Scientist: This site asks for two things at once. It has a greasy patch of aliphatic and aromatic side chains, and around it a crowd of lysines and arginines with some exposed backbone. A binder must cover the grease without leaving the charges unanswered. The target is a bacteriocin-protection protein of the YdeI/OmpD-associated family, from an unclassified Bacteroidota, and the sequence may be just one domain.

Target: MKPTKIRFKALLQRFGSKGEKTGWTYFEVSAAEAQQLNPGVKKSFRVKGKIDATPIKMIALIPMGQGNFIMPVKADLRKLLEKKHGMHVDVELQIDKEEFKLDSDFLSCLEEDPAAKKVFYAMPASHHKYYSKWISEAKTEKTKADRIARCLNGFVKGYTFAEILKNRL

Starting binder, the first reference: DEEEEMQKRIFKLFMEAFQKLEEREEEAGEEDKEEVSDLRMLLDFLASRYADEDEKTVEKSLKELLDIL

A model of the two together, with the target as the first chain:
Amino acid sequence: MKPTKIRFKALLQRFGSKGEKTGWTYFEVSAAEAQQLNPGVKKSFRVKGKIDATPIKMIALIPMGQGNFIMPVKADLRKLLEKKHGMHVDVELQIDKEEFKLDSDFLSCLEEDPAAKKVFYAMPASHHKYYSKWISEAKTEKTKADRIARCLNGFVKGYTFAEILKNRL
Amino acid sequence: DEEEEMQKRIFKLFMEAFQKLEEREEEAGEEDKEEVSDLRMLLDFLASRYADEDEKTVEKSLKELLDIL
């Protein structure tokens, strides 16, 4: 049975107190639309599809309450769309069930560092995907190796991800 | 109900974090660009992992991020 695709026109909005310089862009996915897409679910879930002609995937809808959601529209996506708040977009969505696999380079390094490995696997499984995604999104091998090293050192020192990001040793 | 209130709190935390991050991106100089870029990636990851995590963990992580924004 194929997942339900929904199509609707959405208004790009900003959530902010002041003009066009601050705030971020999003659009709403109404409770009615969300029920068609993922019946009976009020918690966050991921979607894929397209906005205008631009494909999107692995985007988690953020609950607003009462079964309504928003989709954040990041700056790189806004640039591709060439649109800003106050404009409409054509949206096509379906549930995205793709599973995120842990990065193989990261796993290999964990195997060679027993202390870091012990800490890493003691975390909830959702945290595993978090670090792995950050590592795999590095655009160069140098940056990827740096992120792996920061994680391994940070795990042993008991650092949070935010502390690892601040390059604390 | 209690879950509904938690979802509303998390929503407000995301809104605040997105807004603060955009302000930092507009004000960042050359020496801050890498840090701000990493903070954007962290916030984007928190938003993307909301579907995979319990809401208490997401709320805690967002509050930690806001402390450094």
């Amino acid at each position: 049975m194929k997942p339900t695709k929904i199509r609707f026109k959405a208004l790009l909005q900003r959530f902010g107190s002041k003009g066009e310089k601050t705030g971020w862009t999003y659009f709403e996915v109404s409770a009615a639309e969300a029920q068609q897409l993922n019946p009976g679910v009020k918690k966050s879930f991921r979607v894929k599809g397209k906005i205008d002609a631009t494909p999107i995937k692995m985007i988690a809808l953020i609950p607003m309450g009462q079964g309504n959601f928003i989709m954040p529209v990041k700056a790189d996506l806004r640039k591709l769309l060439e649109k800003k708040h106050g404009m409409h977009v054509d949206v096509e969505l379906q549930i995205d069930k793709e599973e995120f696999k842990l990065d193989s380079d990261f796993l290999s390094c964990l195997e060679e560092d027993p202390a870091a490995k012990k800490v890493f696997y003691a975390m909830p499984a959702s945290h595993h995907k978090y670090y792995s995604k950050w590592i795999s999104e590095a655009k160069t091998e140098k940056t990827k190796a740096d992120r792996i090293a920061r994680c391994l050192n940070g795990f042993v020192k008991g650092y949070t991800f935010a502390e690892i990001l601040k390059n604390r040793l | 109900d209690e879950e509904e209130e938690m979802q509303k709190r998390i929503f407000k935390l995301f809104m605040e974090a997105f807004q603060k991050l955009e302000e930092r991106e507009e004000e960042a100089g050359e020496e801050d660009k890498e840090e701000v870029s990493d903070l954007r990636m962290l916030l984007d990851f928190l938003a993307s992992r909301y579907a995979d995590e319990d809401e208490k963990t997401v709320e805690k992580s967002l509050k930690e991020l806001l402390d450094i924004l």

Colleague: Bear in mind that the structures and the verdicts are all computed. They reflect predicted interface quality, and no experiment stands behind them.

Scientist: Trial 1 changes two positions on the binder's first helix: glutamine 7 to serine and glutamate 23 to histidine. Is the variant a stronger binder?

Colleague: No, it's predicted to be a weaker one, so the reference stays. Gln7 hydrogen-bonds to the backbone of target Lys42 and rests on target Pro63. Ser7 only grazes Pro63, probably because it is so much shorter. Residue 23 has no steady contact either way, and binder Glu26 gains a hydrogen bond to target Thr22. With two substitutions, the blame can't be divided.

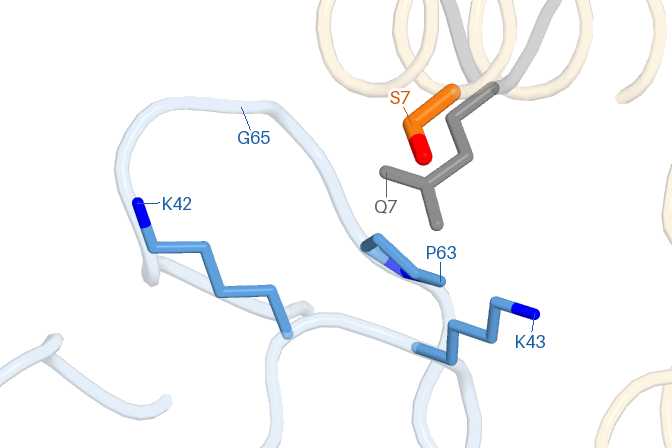
Glutamine 7 to serine, with the old side chain gray, the new one orange, and target residues Lys42, Lys43, Pro63 and Gly65 blue. The close-ups each come from a single predicted structure, whose polar contacts are dashed; the text goes by what most predictions agree on, which may be fewer bonds.

Scientist: Trial 2 pairs alanine 47 to lysine, on helix 2, with glutamate 55 to aspartate, on helix 3. Is that a gain-of-affinity combination?

Colleague: No, predicted affinity drops, and the reference is unchanged. Ala47 lies lightly against target Ala60 and Ile62; Lys47 reaches over Ile62 and Pro72. Residue 55 stays at the fringe of target Lys43 in both versions. One possible reason is that lysine sets a charge against a nonpolar surface.

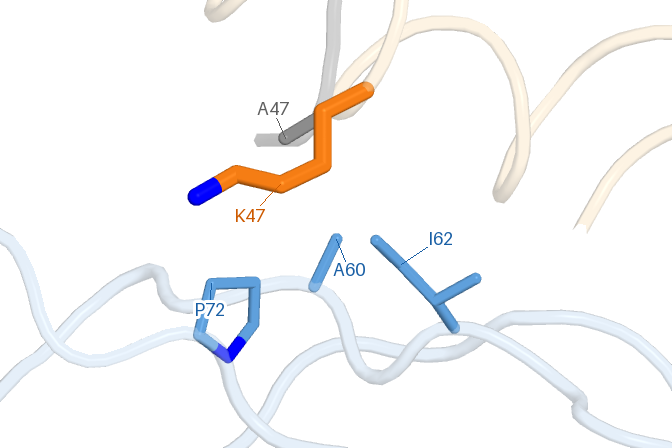
Alanine 47 to lysine, drawn with target residues Ala60, Ile62 and Pro72.

Scientist: Trial 3 is methionine 41 to leucine, on helix 2. Is it likely to gain or lose affinity?

Colleague: Likely to lose affinity, by the prediction, so it isn't kept. Met41 sits against target Trp134. Leu41 still does, and touches target Glu137 as well. Those contacts don't explain the drop.

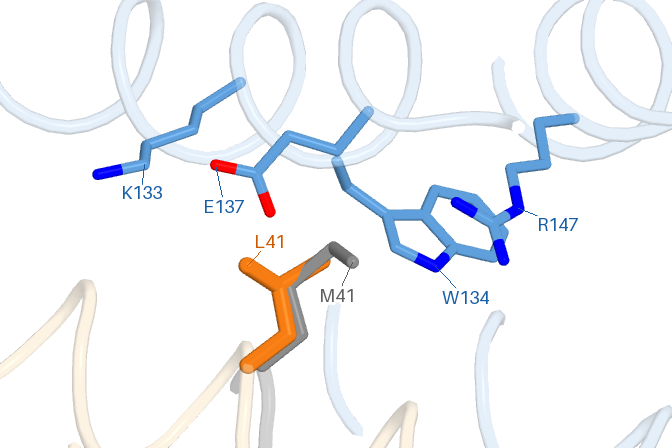
Methionine 41 to leucine, drawn with target residues Lys133, Trp134, Glu137 and Arg147.

Scientist: Trial 4 changes two acids to their neutral amides: glutamate 4 to glutamine on helix 1 and aspartate 52 to glutamine on helix 2. Does that hurt or help?

Colleague: It's predicted to hurt, and badly; the reference stays. Glu4 packs against target Gly65 and Gln66 and hydrogen-bonds to the backbone of Gln66, while Asp52 forms a salt bridge with target Arg46. With both changed, the model finds no placement it trusts, so there are no new contacts to read. Lost negative charge at a basic site is the likely reason, though the two positions can't be separated.

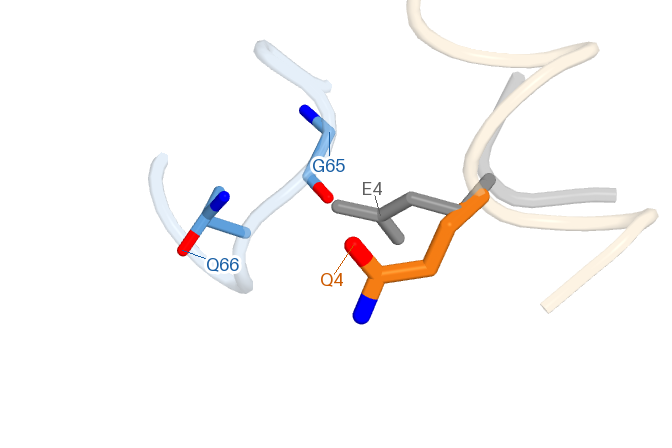
Glutamate 4 to glutamine, drawn with target residues Gly65 and Gln66.

Scientist: Trial 5 combines phenylalanine 18 to methionine and glutamate 22 to lysine, both on helix 1. If the binder carried them, would its binding get stronger?

Colleague: No, it's expected to weaken, and the reference holds. Phe18 covers target Trp24; Met18 covers Trp24 and target Phe15. Glu22 touches target Gly23 and Trp24 and pairs with target Arg78. Lys22 gives up that salt bridge for a hydrogen bond to the backbone of target Lys18. New hydrogen bonds also appear from Glu4 to target Gln66 and from Ser48's backbone to target Arg46. The reversed charge near basic residues may outweigh them, but the trial doesn't isolate it.

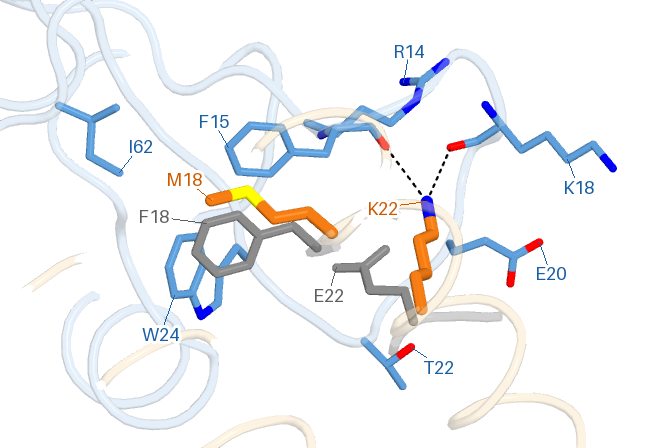
Phenylalanine 18 to methionine and glutamate 22 to lysine, drawn with target residues Arg14, Phe15, Lys18, Glu20, Thr22, Trp24 and Ile62.

Scientist: Trial 6 takes glutamate 23 to arginine on helix 1 and glutamate 64 to asparagine on helix 3. Is it an improvement over the reference?

Colleague: No, it's a predicted step backward, so neither is carried forward. Glu23 has no steady contact, whereas Arg23 forms a salt bridge with target Glu20. Residue 64 touches nothing before or after. Elsewhere the binder gains too: Met15 on target Tyr26, Met41 on target Phe161, and a salt bridge from Glu34 to target Arg147. The contacts look richer, and they don't account for the result.

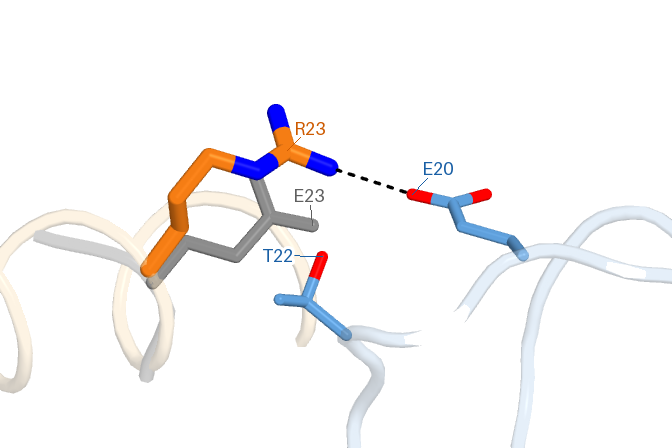
Glutamate 23 to arginine, with the old binder laid onto the new pose and target residues Glu20 and Thr22 drawn.

Scientist: Trial 7 is arginine 49 to tyrosine, on helix 2. Is the variant a stronger binder?

Colleague: No, it's predicted to bind about as well, and the reference stays. Arg49 rests on target Tyr130. Tyr49 keeps that contact and adds target Arg46, Phe100 and Lys129. The wider contact brings no predicted benefit.

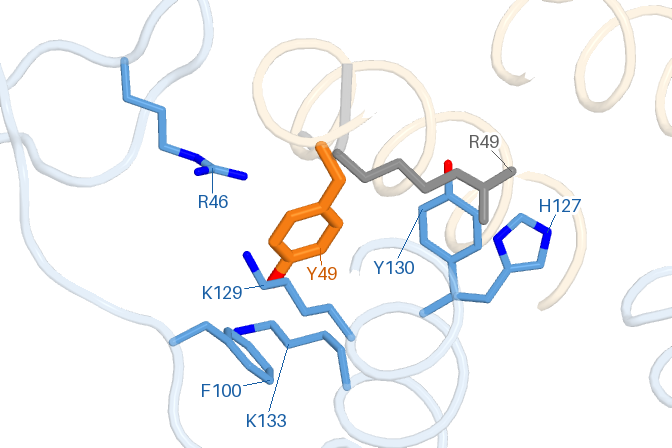
Arginine 49 to tyrosine, drawn with target residues Arg46, Phe100, His127, Lys129, Tyr130 and Lys133.

Scientist: Trial 8 puts methionine at two helix 2 positions: phenylalanine 45 to methionine and serine 48 to methionine. Is this a gain of affinity?

Colleague: No, predicted affinity is roughly unchanged, so the reference remains. Phe45 packs on target Tyr130 and Lys133; Met45 keeps both and adds target Phe161. Ser48 has only light contacts, while Met48 packs on target Arg46, Phe100 and Tyr130, and its backbone hydrogen-bonds to Arg46. Binder Ala51 also gains contact with Arg46. Again, more contact doesn't translate into a better prediction.

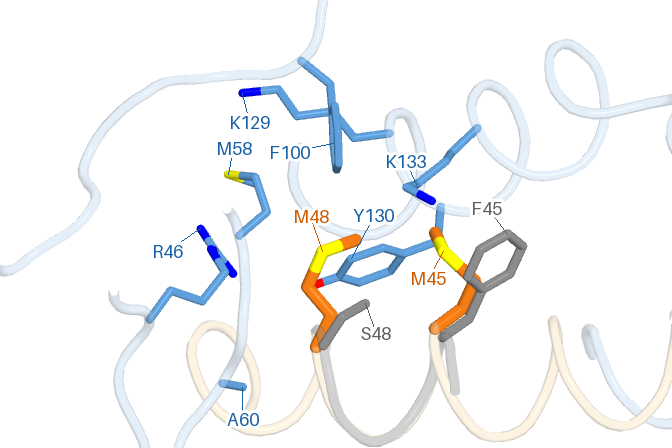
Phenylalanine 45 to methionine and serine 48 to methionine, drawn with target residues Arg46, Met58, Ala60, Phe100, Lys129, Tyr130 and Lys133.

Scientist: Trial 9 is aspartate 52 to proline, near the end of helix 2. Likely gain or loss?

Colleague: Likely a large loss of affinity, by the prediction; the reference stays. Asp52 forms the salt bridge with target Arg46, and proline has no charge to replace it, which is probably part of the problem. The model can't place this variant confidently, so its contacts stay unknown.

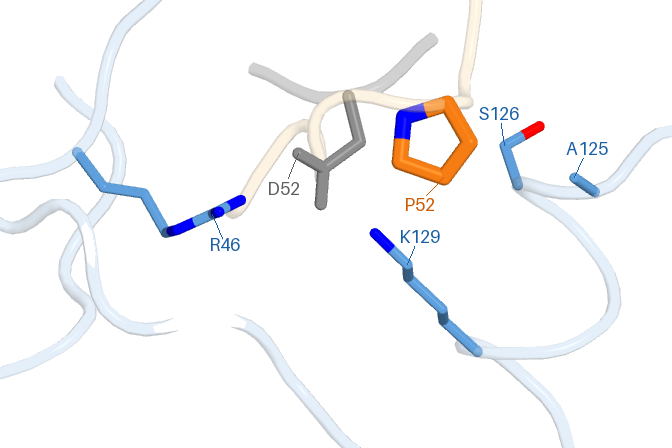
Aspartate 52 to proline, with the variant laid onto the earlier design's pose and target residues Arg46, Ala125, Ser126 and Lys129 drawn.

Scientist: Trial 10 returns to position 47 with alanine 47 to phenylalanine. Does it help or hurt?

Colleague: It's predicted to hurt, so alanine stays in the reference. Phe47 packs firmly on target Ala60, Ile62 and Pro72, where Ala47 made only light contact, and binder Met15 gains target Tyr26. Perhaps the ring is too bulky here, but the contacts alone don't show why it falls short.

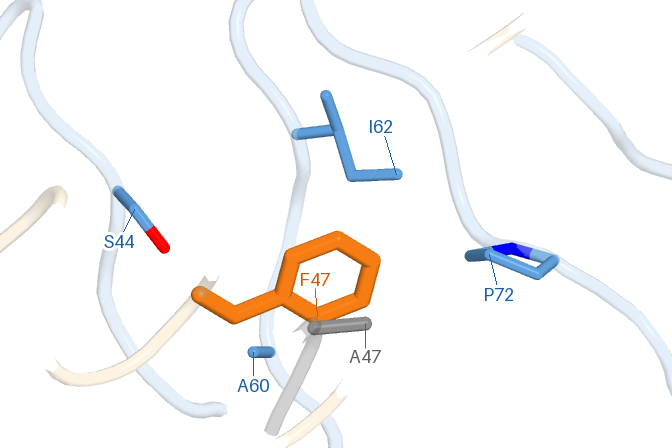
Alanine 47 to phenylalanine, drawn with target residues Ser44, Ala60, Ile62 and Pro72.

Scientist: Trial 11 tries alanine 47 to asparagine. Would binding get stronger?

Colleague: Yes, it's predicted to get stronger, and this variant becomes the new reference. Asn47 hydrogen-bonds to the backbone of target Ala60 and packs on Ile62. Ser48's backbone now hydrogen-bonds to target Arg46, and Ala51 touches Arg46, although Leu42 loses target Phe161. A likely reason is that asparagine is small and polar enough to use the exposed backbone.

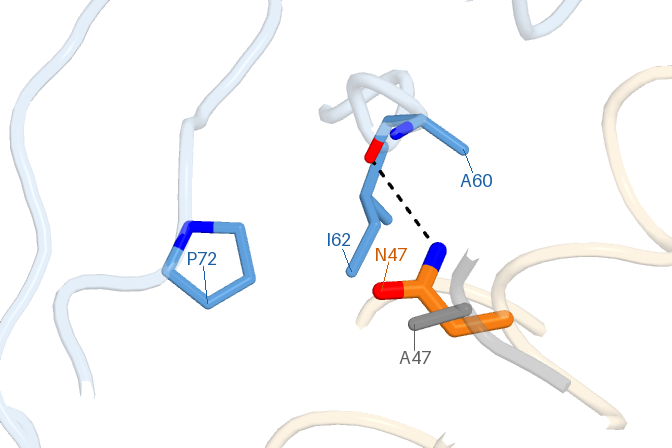
Alanine 47 to asparagine, drawn with target residues Ala60, Ile62 and Pro72.

Scientist: Trial 12, on that new reference, is tyrosine 50 to serine, on helix 2. Is it an improvement?

Colleague: No, it's a large predicted step backward, and the reference stays. Tyr50 packs on target Ser44, Ile62 and Pro63. Serine has no ring to cover them, which probably matters, and the model gives no dependable placement for the variant.

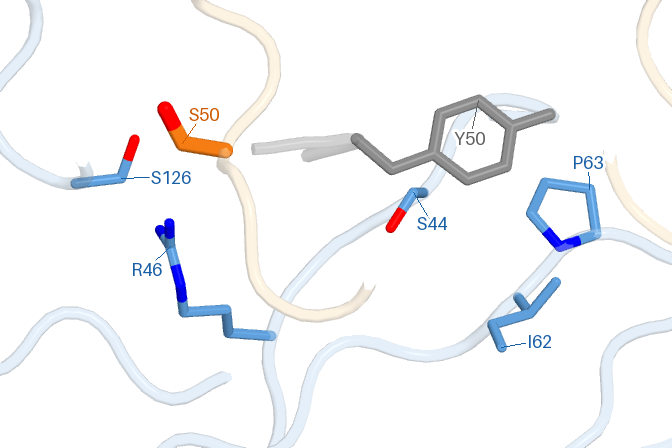
Tyrosine 50 to serine, with the variant laid onto the earlier design's pose and target residues Ser44, Arg46, Ile62, Pro63 and Ser126 drawn.

Scientist: Trial 13 joins phenylalanine 18 to threonine, on helix 1, with tyrosine 50 to glutamine. Is the variant a stronger binder?

Colleague: No, it's predicted to be a much weaker one, and it is dropped. In the reference, Phe18 covers target Trp24, Ile62 and Pro72, next to Tyr50's patch. Both rings go at once, and the model loses its confident pose. The loss of aromatic surface is a fair inference, but the shares of the two positions are unknown.

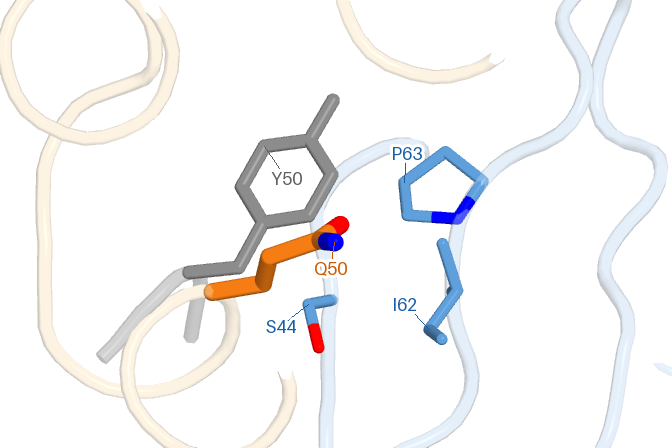
Tyrosine 50 to glutamine, drawn with target residues Ser44, Ile62 and Pro63.

Scientist: Trial 14 is alanine 51 to leucine, on helix 2. Is it a gain-of-affinity substitution?

Colleague: No, predicted affinity falls sharply, so alanine stays. Ala51 nestles against target Ser44, Phe45 and Arg46. Leucine is larger and may not fit there; no reliable pose emerges to check that.

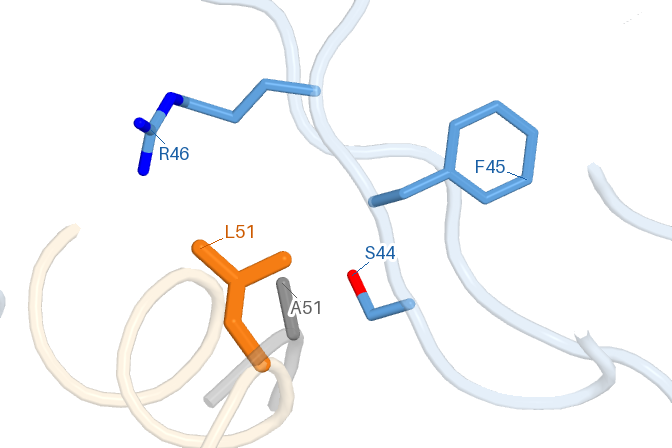
Alanine 51 to leucine, drawn with target residues Ser44, Phe45 and Arg46.

Scientist: Trial 15 is glutamate 4 to aspartate, on helix 1. Is it likely to gain or lose affinity?

Colleague: Likely to gain, by the prediction, and it becomes the new reference. Asp4 keeps the hydrogen bond to the backbone of target Gln66, gives up contact with Gly65, and gains a salt bridge with target Lys42. That extra charge pairing may be what helps. Binder Asp44 also picks up target Lys74, and Ile68 picks up target Lys166.

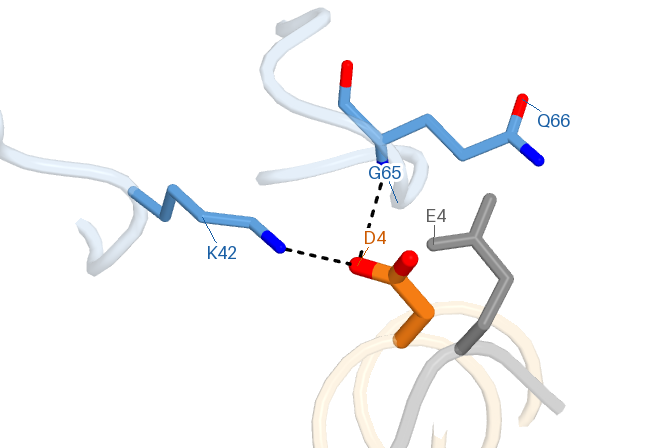
Glutamate 4 to aspartate, drawn with target residues Lys42, Gly65 and Gln66.

Scientist: Trial 16 is serine 37 to leucine, at the start of helix 2. Does it hurt or help?

Colleague: Neither, according to the prediction, so the reference stays. Residue 37 has no steady contact as serine or as leucine, which fits a neutral result. Nearby, Asp38 loses its contact with target Leu165.

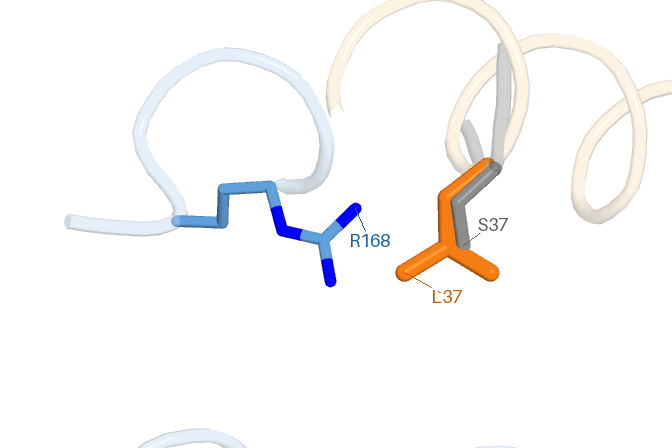
Serine 37 to leucine, with the old binder laid onto the new pose and target residue Arg168 drawn.

Scientist: Trial 17 takes aspartate 4 back to glutamate and adds glutamate 22 to aspartate, both on helix 1. Would binding get stronger?

Colleague: Yes, it's predicted to get stronger, and both changes enter the new reference. Glu4 recovers target Gly65, keeps the hydrogen bond to Gln66's backbone, and loses the salt bridge with Lys42. Glu22 had bonded to the backbone of target Gly23 and touched Trp24; Asp22 hydrogen-bonds to target Thr22 and packs on Gly19. Phe11 gains target Pro63, Gln19 bonds to the backbone of target Phe15, and Met41 gains Leu165, while Ile68 loses Lys166. Which substitution deserves the credit is unresolved.

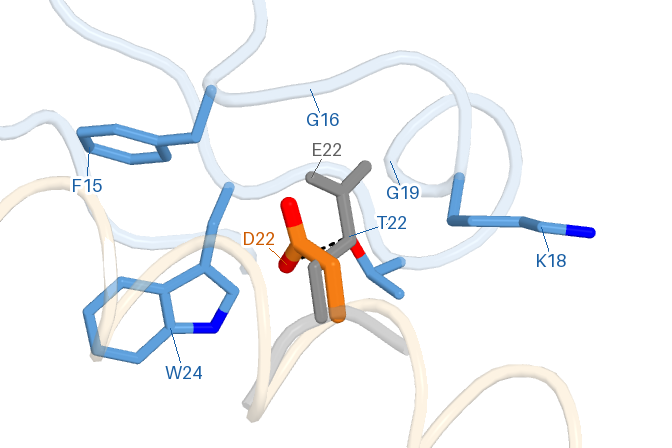
Glutamate 22 to aspartate, with the old binder laid onto the new pose and target residues Phe15, Gly16, Lys18, Gly19, Thr22 and Trp24 drawn.

Scientist: Trial 18 is glutamate 23 to glutamine, on helix 1. Is it an improvement over the reference?

Colleague: No, it's a predicted step backward, so glutamate stays. Both side chains rest on target Lys18, but only glutamate brings a negative charge to it, a plausible reason for the drop. A new salt bridge from Asp44 to target Lys133 doesn't rescue the variant.

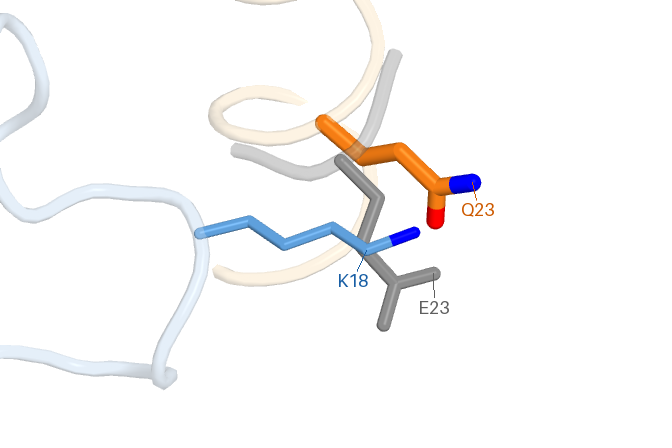
Glutamate 23 to glutamine, drawn with target residue Lys18.

Scientist: So which design comes out best overall?

Colleague: The reference from trial 17. It differs from the start by asparagine at 47 and aspartate at 22, and it's predicted to be far better, with a confident modelled interface.

Final binder: DEEEEMQKRIFKLFMEAFQKLDEREEEAGEEDKEEVSDLRMLLDFLNSRYADEDEKTVEKSLKELLDIL

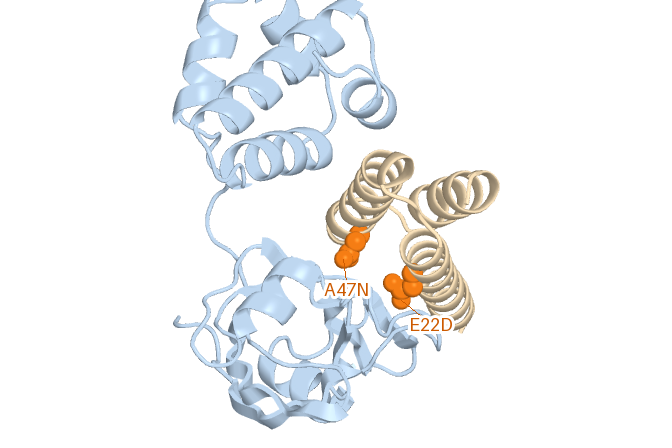
The whole final complex, with the target pale blue, the binder pale orange, and the side chains that differ from the start shown as orange spheres.

Scientist: What does this target want from a binder, then?

Colleague: The predictions favor aromatic cover over the greasy patch. Keep tyrosine at 50, where serine alone does great damage, and phenylalanine at 18, though its replacements were only tried alongside other changes. Keep methionine at 41 over leucine.

Around that patch, they favor acids facing the target's basic residues. Aspartate 52 pairs with Arg46 and Lys129 in the final model, and proline there is very costly. Glutamate 23 beats glutamine, and also fares better than histidine or arginine, each tested with a partner. Position 4 seems to want an acid, but aspartate against glutamate isn't settled. Aspartate at 22 looks promising, with its own share unproven.

Where backbone is exposed, a compact polar side chain suits: asparagine 47 reaches Ala60, while lysine, tested in a pair, and phenylalanine both do worse. Glutamine 7 makes a similar bond to Lys42's backbone. Alanine 51 should stay small.

Avoid stripping acids from the rim, shrinking Tyr50, or enlarging Ala51. And don't chase contact for its own sake: at 45, 48 and 49, extra contacts leave the prediction about where it was.